Tuning an antibody against a Rhodovulum protein

The target is a carboxypeptidase regulatory-like domain-containing protein from Rhodovulum: MQTVVETKNPFDPNAGKYILASGSAQIDGQAFFRQKGGGVVTCAGEQVALAPATPYQQERIQIIYGSVEGGARTTAFGNVPPEIDSRAEAMSRKSVCDADGNFTFRGLAAGDYYVVTRAVWSIGGAPQGGLLSKRIRIRPGEKVRAIIN

The starting antibody Fv, with heavy (H:) and light (L:) chains each numbered sequentially, is: VH: DVQLQESGPSLVKPSQTLSLTCSVTGDSITSSSWSWIRKFPGNRLEYMGYVRYAGRTYYNPSLKSRISITRDTSKNQYYLDLNSVTTEDTATYYCANRKGEYWGQGTLVTVSA VL: DIVLTQSPATLSVTPGNSVSLSCRASQSDYIVVHWYQQKSHESPRLLIKATSMRVSGIPSRFSGSGSGTDFTLSINSVETEDFGMYFCQQDDEYSATFGGGTKLEIK

Modelled complex:
Amino acid sequence: MQTVVETKNPFDPNAGKYILASGSAQIDGQAFFRQKGGGVVTCAGEQVALAPATPYQQERIQIIYGSVEGGARTTAFGNVPPEIDSRAEAMSRKSVCDADGNFTFRGLAAGDYYVVTRAVWSIGGAPQGGLLSKRIRIRPGEKVRAIIN
Amino acid sequence: DVQLQESGPSLVKPSQTLSLTCSVTGDSITSSSWSWIRKFPGNRLEYMGYVRYAGRTYYNPSLKSRISITRDTSKNQYYLDLNSVTTEDTATYYCANRKGEYWGQGTLVTVSA
Amino acid sequence: DIVLTQSPATLSVTPGNSVSLSCRASQSDYIVVHWYQQKSHESPRLLIKATSMRVSGIPSRFSGSGSGTDFTLSINSVETEDFGMYFCQQDDEYSATFGGGTKLEIK
Repeated sequence: MQTVVETKNPFDPNAGKYILASGSAQIDGQAFFRQKGGGVVTCAGEQVALAPATPYQQERIQIIYGSVEGGARTTAFGNVPPEIDSRAEAMSRKSVCDADGNFTFRGLAAGDYYVVTRAVWSIGGAPQGGLLSKRIRIRPGEKVRAIIN
Repeated sequence: DVQLQESGPSLVKPSQTLSLTCSVTGDSITSSSWSWIRKFPGNRLEYMGYVRYAGRTYYNPSLKSRISITRDTSKNQYYLDLNSVTTEDTATYYCANRKGEYWGQGTLVTVSA
Repeated sequence: DIVLTQSPATLSVTPGNSVSLSCRASQSDYIVVHWYQQKSHESPRLLIKATSMRVSGIPSRFSGSGSGTDFTLSINSVETEDFGMYFCQQDDEYSATFGGGTKLEIK
């Protein structure tokens, strides 16, 4: 059972504009979810989003993971924020996880970011999902290697 | 899958209240926000308003004095009441989720003496 | 309130040709638009969300673009099933605004 928790911080179109700017920083990452039975499911084939870590986004991450730093969580239970504001959804960059669960974001300005993705699997015919996110602060020109789990 | 279906009268007299029901299956109405939209003759769409997860409502300012959107979570239904209708309220009425991903089939309501 | 102006009101095209439909907003603050198709006797169908994000299941011949006050829905190689009405929409926390629509019809 999921419980919708209203957010207090509205979307602010001015807060995260650095996601739109060009820079020389880069994130190379891999994302995967550890199942209860010990198996690992990567984000292969799933979309990866990069979003600015604005107050709006921080509150959403806090509601989902219980931490502003992100984490890993199944989709079945827990608190969820309201549907994302369409403008915030557009104020992001998109990538896709390759077959090994790897992804890249290039040309980034310095800033505070969330990587967001998921892994999907089945247990006994029942669909399952794992939500994955990590906060990454990037300095000008920095090339960051990240594991999201 | 989420499905929506409008129900209610197809004919309403001027000065009466237009009342419509949207029945939702495949999702709980407390898990999302739900809208009413109408299409006038001449193919113009108007967003009428919506009800949020916790029950708070938002209305188009042009309708604010006449519109009420409510819900019954035990029946998984939400409702439109539009007071004091005129012939200009003749339209096809749609229920939809807030993001416009799922729509009912629409119901034509004619306001005529 | 933001006013969305769609042009042209009617666009006649021979199947196989490409078209662009325009949506212009009255304000230049950061906004995004959504695009809907509505065929005769059908409910609206969401095609493009957040200006350029094609919805799952929508053919790749549909694309959206734009920024500021000017937004475009492009249809490459129009097919006979594409004829009908097209609406742009903008939303915020409190309301949504639709454009007046463009009718796409066979030439």

Every structure and outcome here comes from computation, not from an assay.

Does the L:M53Q variant improve on the starting design, our first template? No, it is predicted to be a large regression. In CDR-L2, L:Met53 rests against the target's Glu89. With glutamine, the antibody cannot be placed reliably, so there are no new contacts to compare. The two side chains are similar in length, which suggests that the polar amide is a poor substitute for a nonpolar surface.

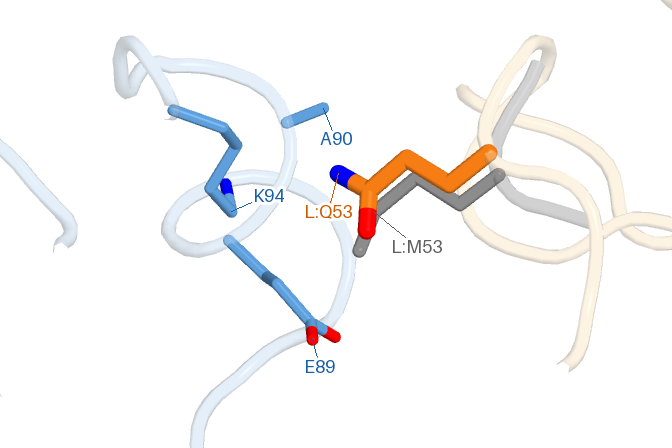
L:M53Q is shown with the old side chain in gray, the new one in orange, and target Glu89, Ala90 and Lys94 in blue. These views use one predicted model apiece and draw its polar contacts as dashes; the discussion ignores those that don't recur across predictions.

Does H:Y53R disrupt the binder's association with the target? Yes, predicted association weakens, and tyrosine stays. H:Tyr53, in CDR-H2, lies against target Val4 and Pro82 and hydrogen-bonds to the backbone of Glu83. Arginine touches Val4 and Glu83 and bonds to the backbone of Pro81 instead. Hydrogen bonds appear elsewhere, but H:Lys99 stops packing against target Glu83. An aromatic ring probably suits the valine and proline patch better than a flexible, charged chain.

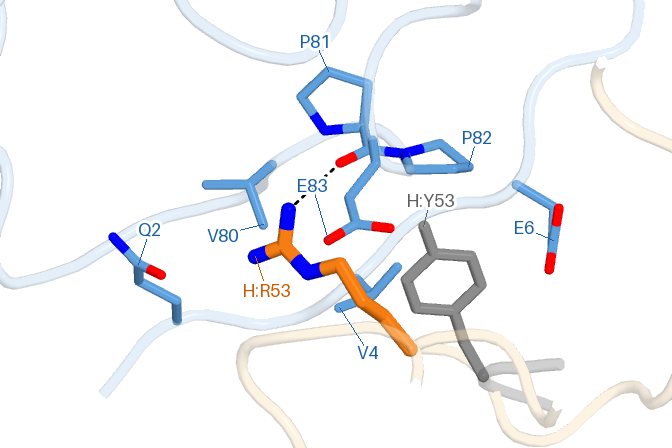
H:Y53R is shown among target residues including Val4, Pro81, Pro82 and Glu83.

After L:E93D, how well does this binder bind? Much better than before, according to the prediction, and this variant becomes the template. L:Glu93, in CDR-L3, only grazes target Pro10, whereas the shorter aspartate settles against target Asp85. Two nearby negative charges would normally repel, so that contact hardly explains the gain.

The benefit may lie in the surrounding changes. L:Tyr30 gains a hydrogen bond to target Asn14, L:Asp91 gains one to target Ser86, and L:Met53 reaches target Lys94. In exchange, H:Arg52 loses its salt bridge to target Glu6, and L:Tyr30 no longer leans on target Arg87 and Met91.

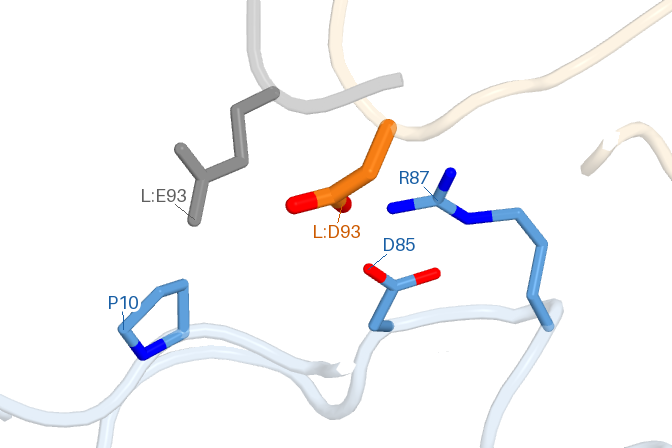
L:E93D is shown with target Pro10, Asp85 and Arg87.

Does the L:I31H variant bind more tightly or more loosely than the template? Far more loosely, by prediction, so it is dropped. L:Ile31, in CDR-L1, only brushes target Arg87, yet histidine leaves the complex without a dependable arrangement. So slight a contact does not account for the loss. Isoleucine may help shape the loop that presents its neighbors to the target.

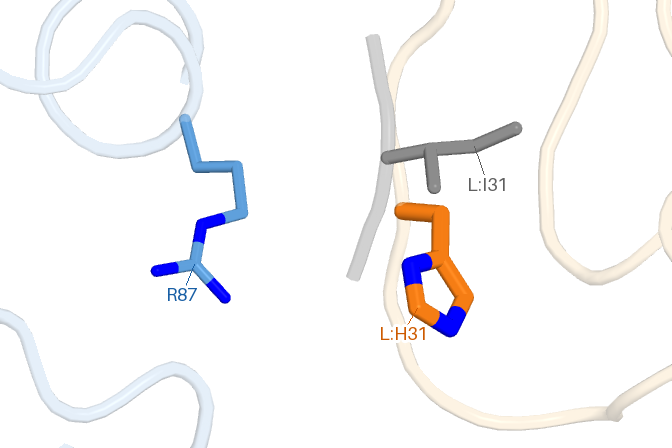
L:I31H is shown beside target Arg87.

Does L:Y30D represent an improvement in binding? No, predicted binding is about the same, and the template keeps its tyrosine. L:Tyr30, in CDR-L1, touches target Pro13 and hydrogen-bonds to Asn14. Aspartate still touches Pro13, but its hydrogen bond is a backbone one with target Arg87. The exchange appears roughly even, suggesting that the ring is dispensable here.

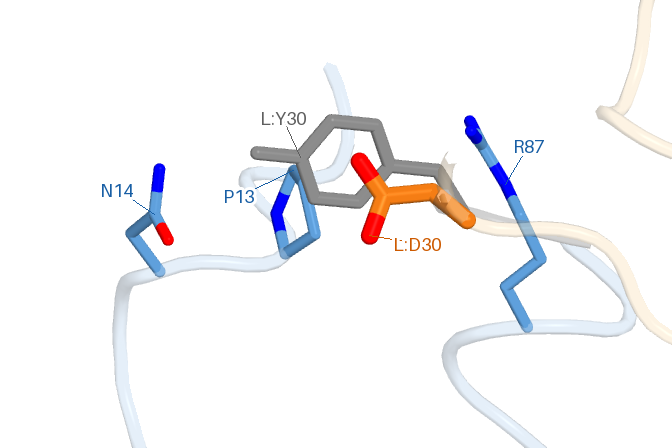
L:Y30D is shown with target Pro13, Asn14 and Arg87.

Does L:A50P disrupt association with the target? Yes, the modelled association suffers badly, and alanine is retained. L:Ala50, in CDR-L2, sits against Ala90 in a target helix, while proline meets target Ser86 instead. Proline adds bulk, restricts the backbone and removes an amide hydrogen, any of which could spoil a close fit between two small residues.

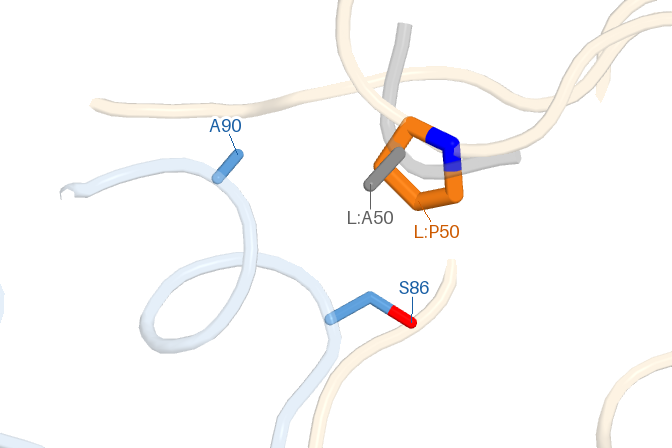
L:A50P is shown with target Ser86 and Ala90.

How well does the binder bind after L:V32G? It is expected to bind much less well, so the template stands. L:Val32, in CDR-L1, presses against Ser86 and Arg87 of the same target helix. With glycine, no trustworthy binding geometry emerges. Removing the branched side chain takes away packing surface and frees the backbone, and either could be responsible.

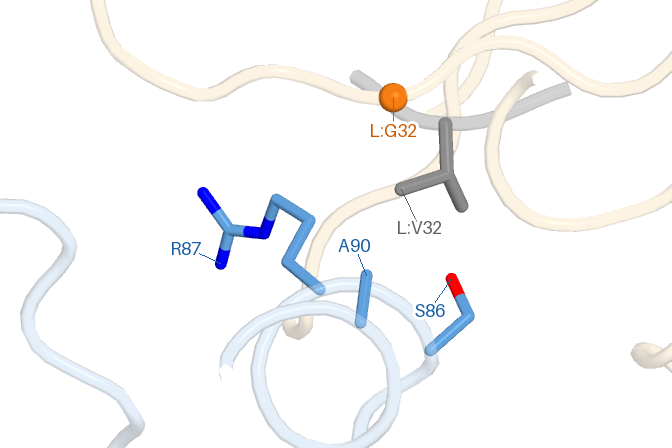
L:V32G is shown with target Ser86, Arg87 and Ala90.

Would you expect L:D93S to bind more tightly or more loosely than the template? The prediction is far more loosely, and aspartate stays. Serine replaces the close approach of like charges with a hydrogen bond to target Asp85, which looks favorable on paper. These contacts do not explain the result. Since glutamate and serine both fare much worse, the position may need aspartate's particular combination of length and charge.

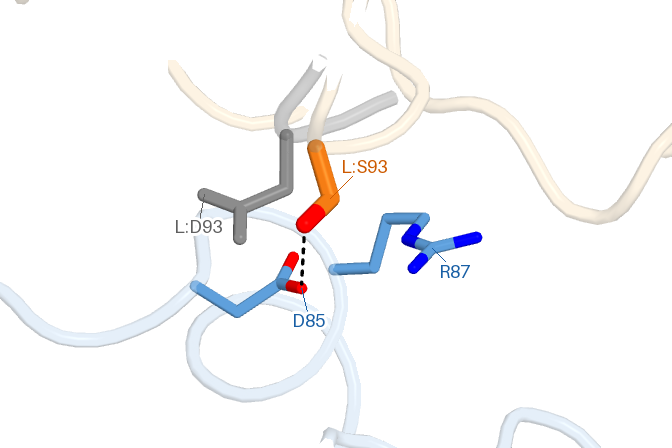
L:D93S is shown with target Asp85 and Arg87.

Is the L:A50L variant an improvement in binding? No, it is a large predicted regression and is set aside. Where alanine meets target Ala90, leucine touches both Arg87 and Ala90, but the antibody now sits differently on the target. Taken with proline, this suggests that there is little room here, and that a larger residue comes at the expense of the original fit.

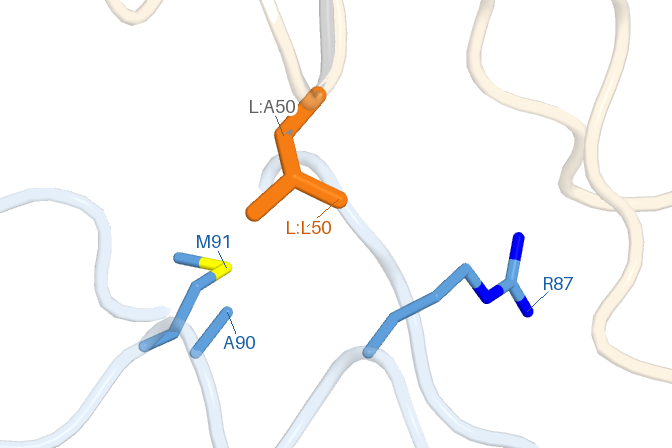
L:A50L is shown with target Arg87, Ala90 and Met91, with the old binder laid onto the new pose.

Does H:S31L disrupt the binder's association with the target? No, it promotes the predicted association, and the mutation joins L:E93D in the template. H:Ser31, in CDR-H1, makes only glancing contact with target Val4, while leucine rests against target Gln2. The longer, nonpolar side chain probably supplies packing that serine cannot reach far enough to make. Even a polar partner such as glutamine has methylene groups to lean on.

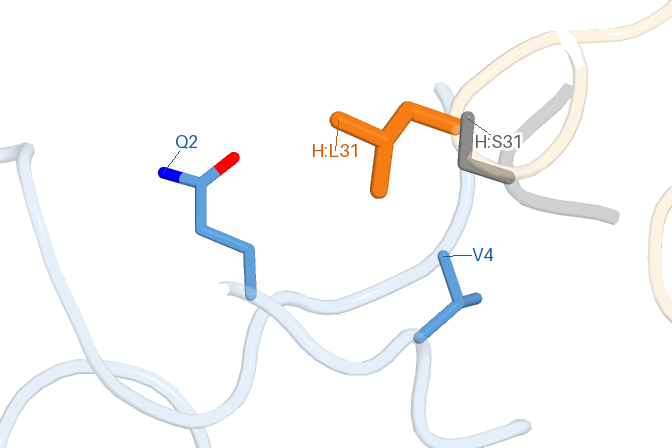
H:S31L is shown with target Gln2 and Val4.

With L:D91S in place, how well does this binder bind? Much less well in the prediction, so aspartate is kept. L:Asp91, in CDR-L3, hydrogen-bonds to target Ser86, whereas serine finds no lasting partner on the target. H:Lys99 also loses its bonds to target Ser86 and the Ile84 backbone, and L:Met53 parts from target Lys94. The salt bridge from H:Arg52 to target Glu6 returns but does not compensate. The carboxylate seems to support a polar network involving both antibody chains.

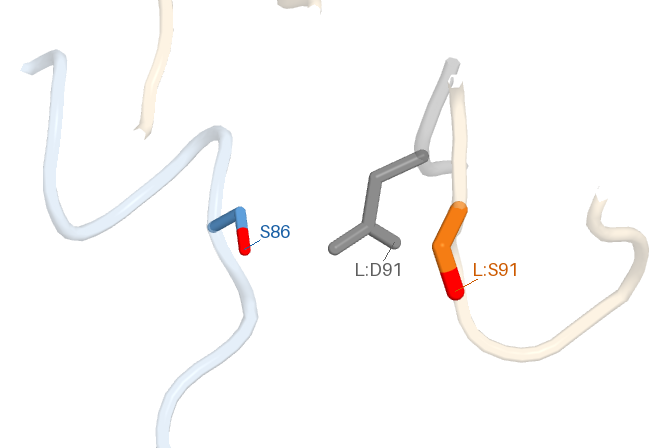
L:D91S is shown beside target Ser86.

Does H:L31F hold the target more tightly or more loosely than the template does? More loosely, as modelled, and leucine remains. Phenylalanine keeps the contact with target Gln2 and adds Val4. However, H:Tyr53 loses its packing against target Pro82 and Glu83, and H:Lys99 loses its own against Glu83. The bulky ring may gain its local contact by nudging other residues out of place.

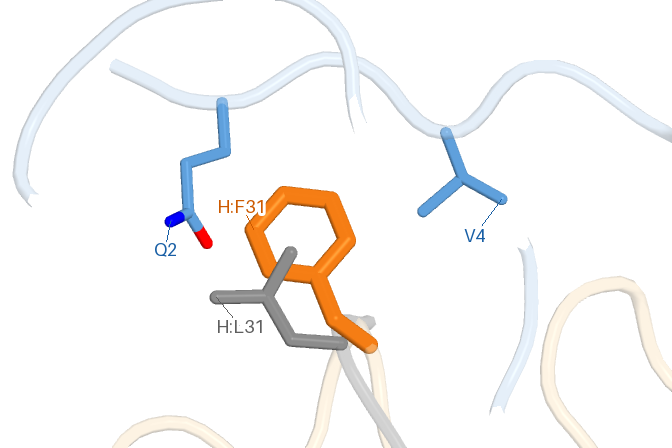
H:L31F is shown with target Gln2 and Val4.

Does L:M53L improve binding to the target? No, computed binding is neither better nor worse, and methionine is carried forward. Leucine lies against target Glu89 and Lys94 just as methionine does, and the framework residue L:Lys49 picks up packing against Glu89. Given the earlier result with glutamine, this position seems to prefer a nonpolar side chain, perhaps to cover the carbon stems of these charged residues.

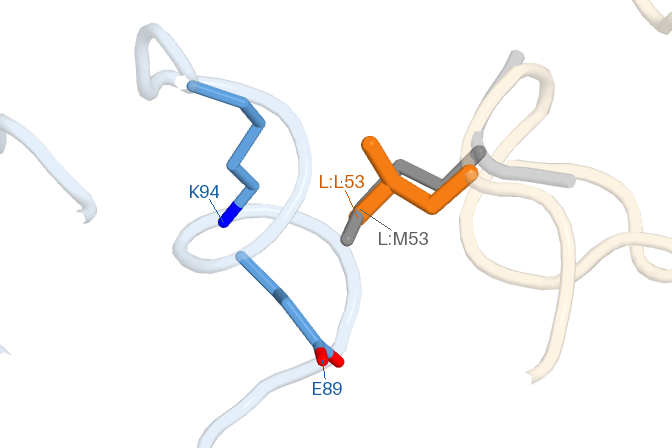
L:M53L is shown with target Glu89 and Lys94.

Is association disrupted by H:A54N? No, it is predicted to strengthen, and this variant becomes the template. H:Ala54, in CDR-H2, has no persistent contact with the target. Asparagine hydrogen-bonds to target Glu6, and neighboring H:Tyr53 now does too, while giving up its packing against target Glu83. An amide and a hydroxyl are both good donors for a carboxylate, so engaging Glu6 is the likely source of the gain.

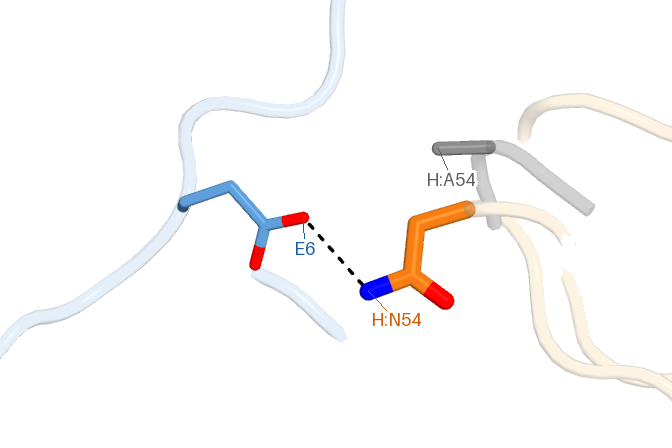
H:A54N is shown beside target Glu6.

After H:K99N, how well does the antibody bind? It is predicted to bind far less well, and lysine stays. H:Lys99, in CDR-H3, lies along target Glu83 and hydrogen-bonds to Ser86 and the backbone of Ile84. Asparagine merely skims target Glu89, and the antibody shifts. Target Glu83 gains a salt bridge with H:Arg52 and packing from H:Tyr53 but loses its backbone hydrogen bond with H:Ser33. Meanwhile, H:Leu31 leaves target Gln2 and H:Tyr53 leaves target Val4. Lysine's reach and charged tip probably anchor the wider arrangement.

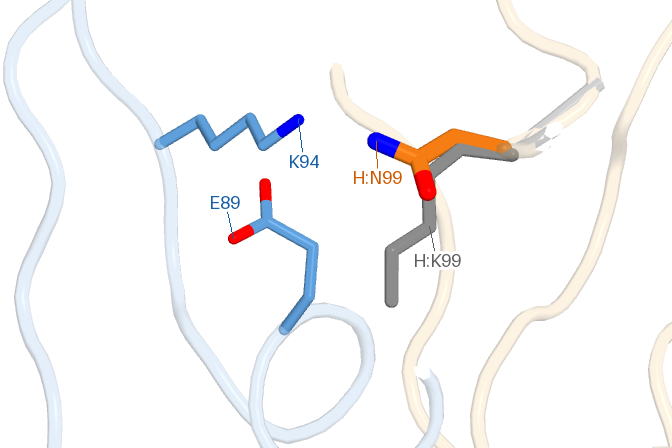
H:K99N is shown with target Glu89 and Lys94, with the old binder laid onto the new pose.

Would you say that H:L31V binds more tightly or more loosely than the template? Neither, as it is predicted to bind about as well, and leucine is kept. Valine preserves the contact with target Gln2 and adds Val4, while H:Lys99 loses its packing against target Glu83. These changes may cancel out. A medium-sized aliphatic residue appears to suit this position better than serine or phenylalanine.

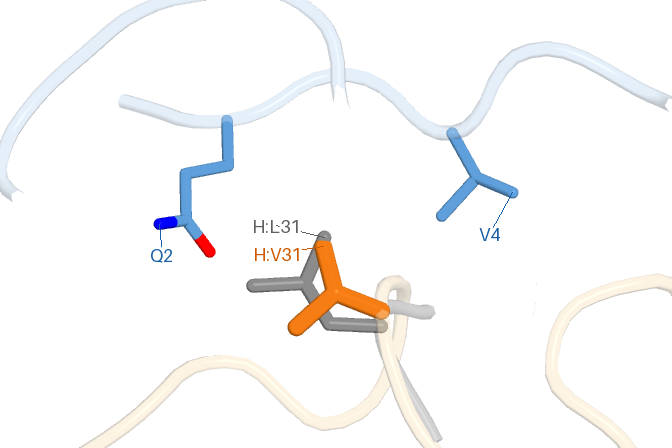
H:L31V is shown with target Gln2 and Val4.

The best design overall carries L:E93D, H:S31L and H:A54N. Its interface is modelled with confidence, and it is predicted to bind far better than the starting antibody. Its sequence is: VH: DVQLQESGPSLVKPSQTLSLTCSVTGDSITLSSWSWIRKFPGNRLEYMGYVRYNGRTYYNPSLKSRISITRDTSKNQYYLDLNSVTTEDTATYYCANRKGEYWGQGTLVTVSA VL: DIVLTQSPATLSVTPGNSVSLSCRASQSDYIVVHWYQQKSHESPRLLIKATSMRVSGIPSRFSGSGSGTDFTLSINSVETEDFGMYFCQQDDDYSATFGGGTKLEIK

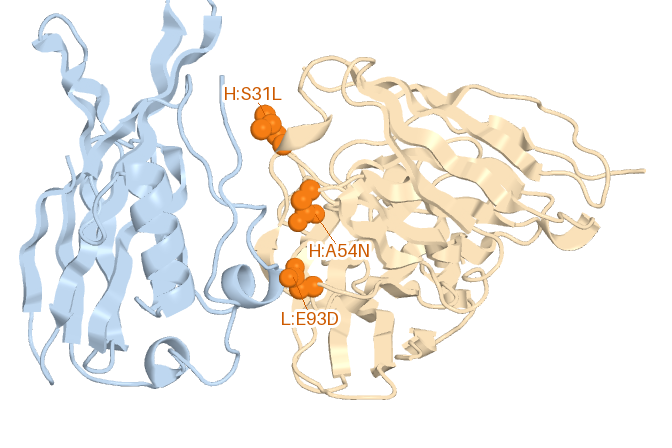
The whole final complex is shown with the target in pale blue, the binder in pale orange, and the side chains changed by L:E93D, H:S31L and H:A54N as orange spheres.

What does this target want from a binder? The predictions favor a polar network around its stretch from Glu83 to Ser86. A long, positive H:Lys99 bonds to target Ile84 and Ser86, an acidic L:Asp91 also holds Ser86, and target Glu83 takes a salt bridge from H:Arg98 and hydrogen bonds from H:Ser33. L:Asp93 is strongly preferred to glutamate or serine, despite lying beside target Asp85.

Along the target helix, the predictions favor closely fitted nonpolar residues: L:Val32 against Ser86 and Arg87, a small L:Ala50 against Ala90, and methionine or leucine at L:53 against Glu89 and nearby Lys94, with L:Lys49 pairing with the charge of Glu89. L:Ile31 is worth keeping despite its slight contact, while L:30 accepts tyrosine or aspartate. Near the target's N-terminus, they favor leucine or valine at H:31 for Gln2, an aromatic H:Tyr53 for Val4 and Pro82, and a hydrogen-bond donor such as H:Asn54 for Glu6.

The changes to avoid, on these predictions, are proline or leucine at L:50, glycine at L:32, histidine at L:31, glutamine at L:53, phenylalanine at H:31 and arginine at H:53, along with trading the charges at H:99, L:91 or L:93 for smaller neutral side chains.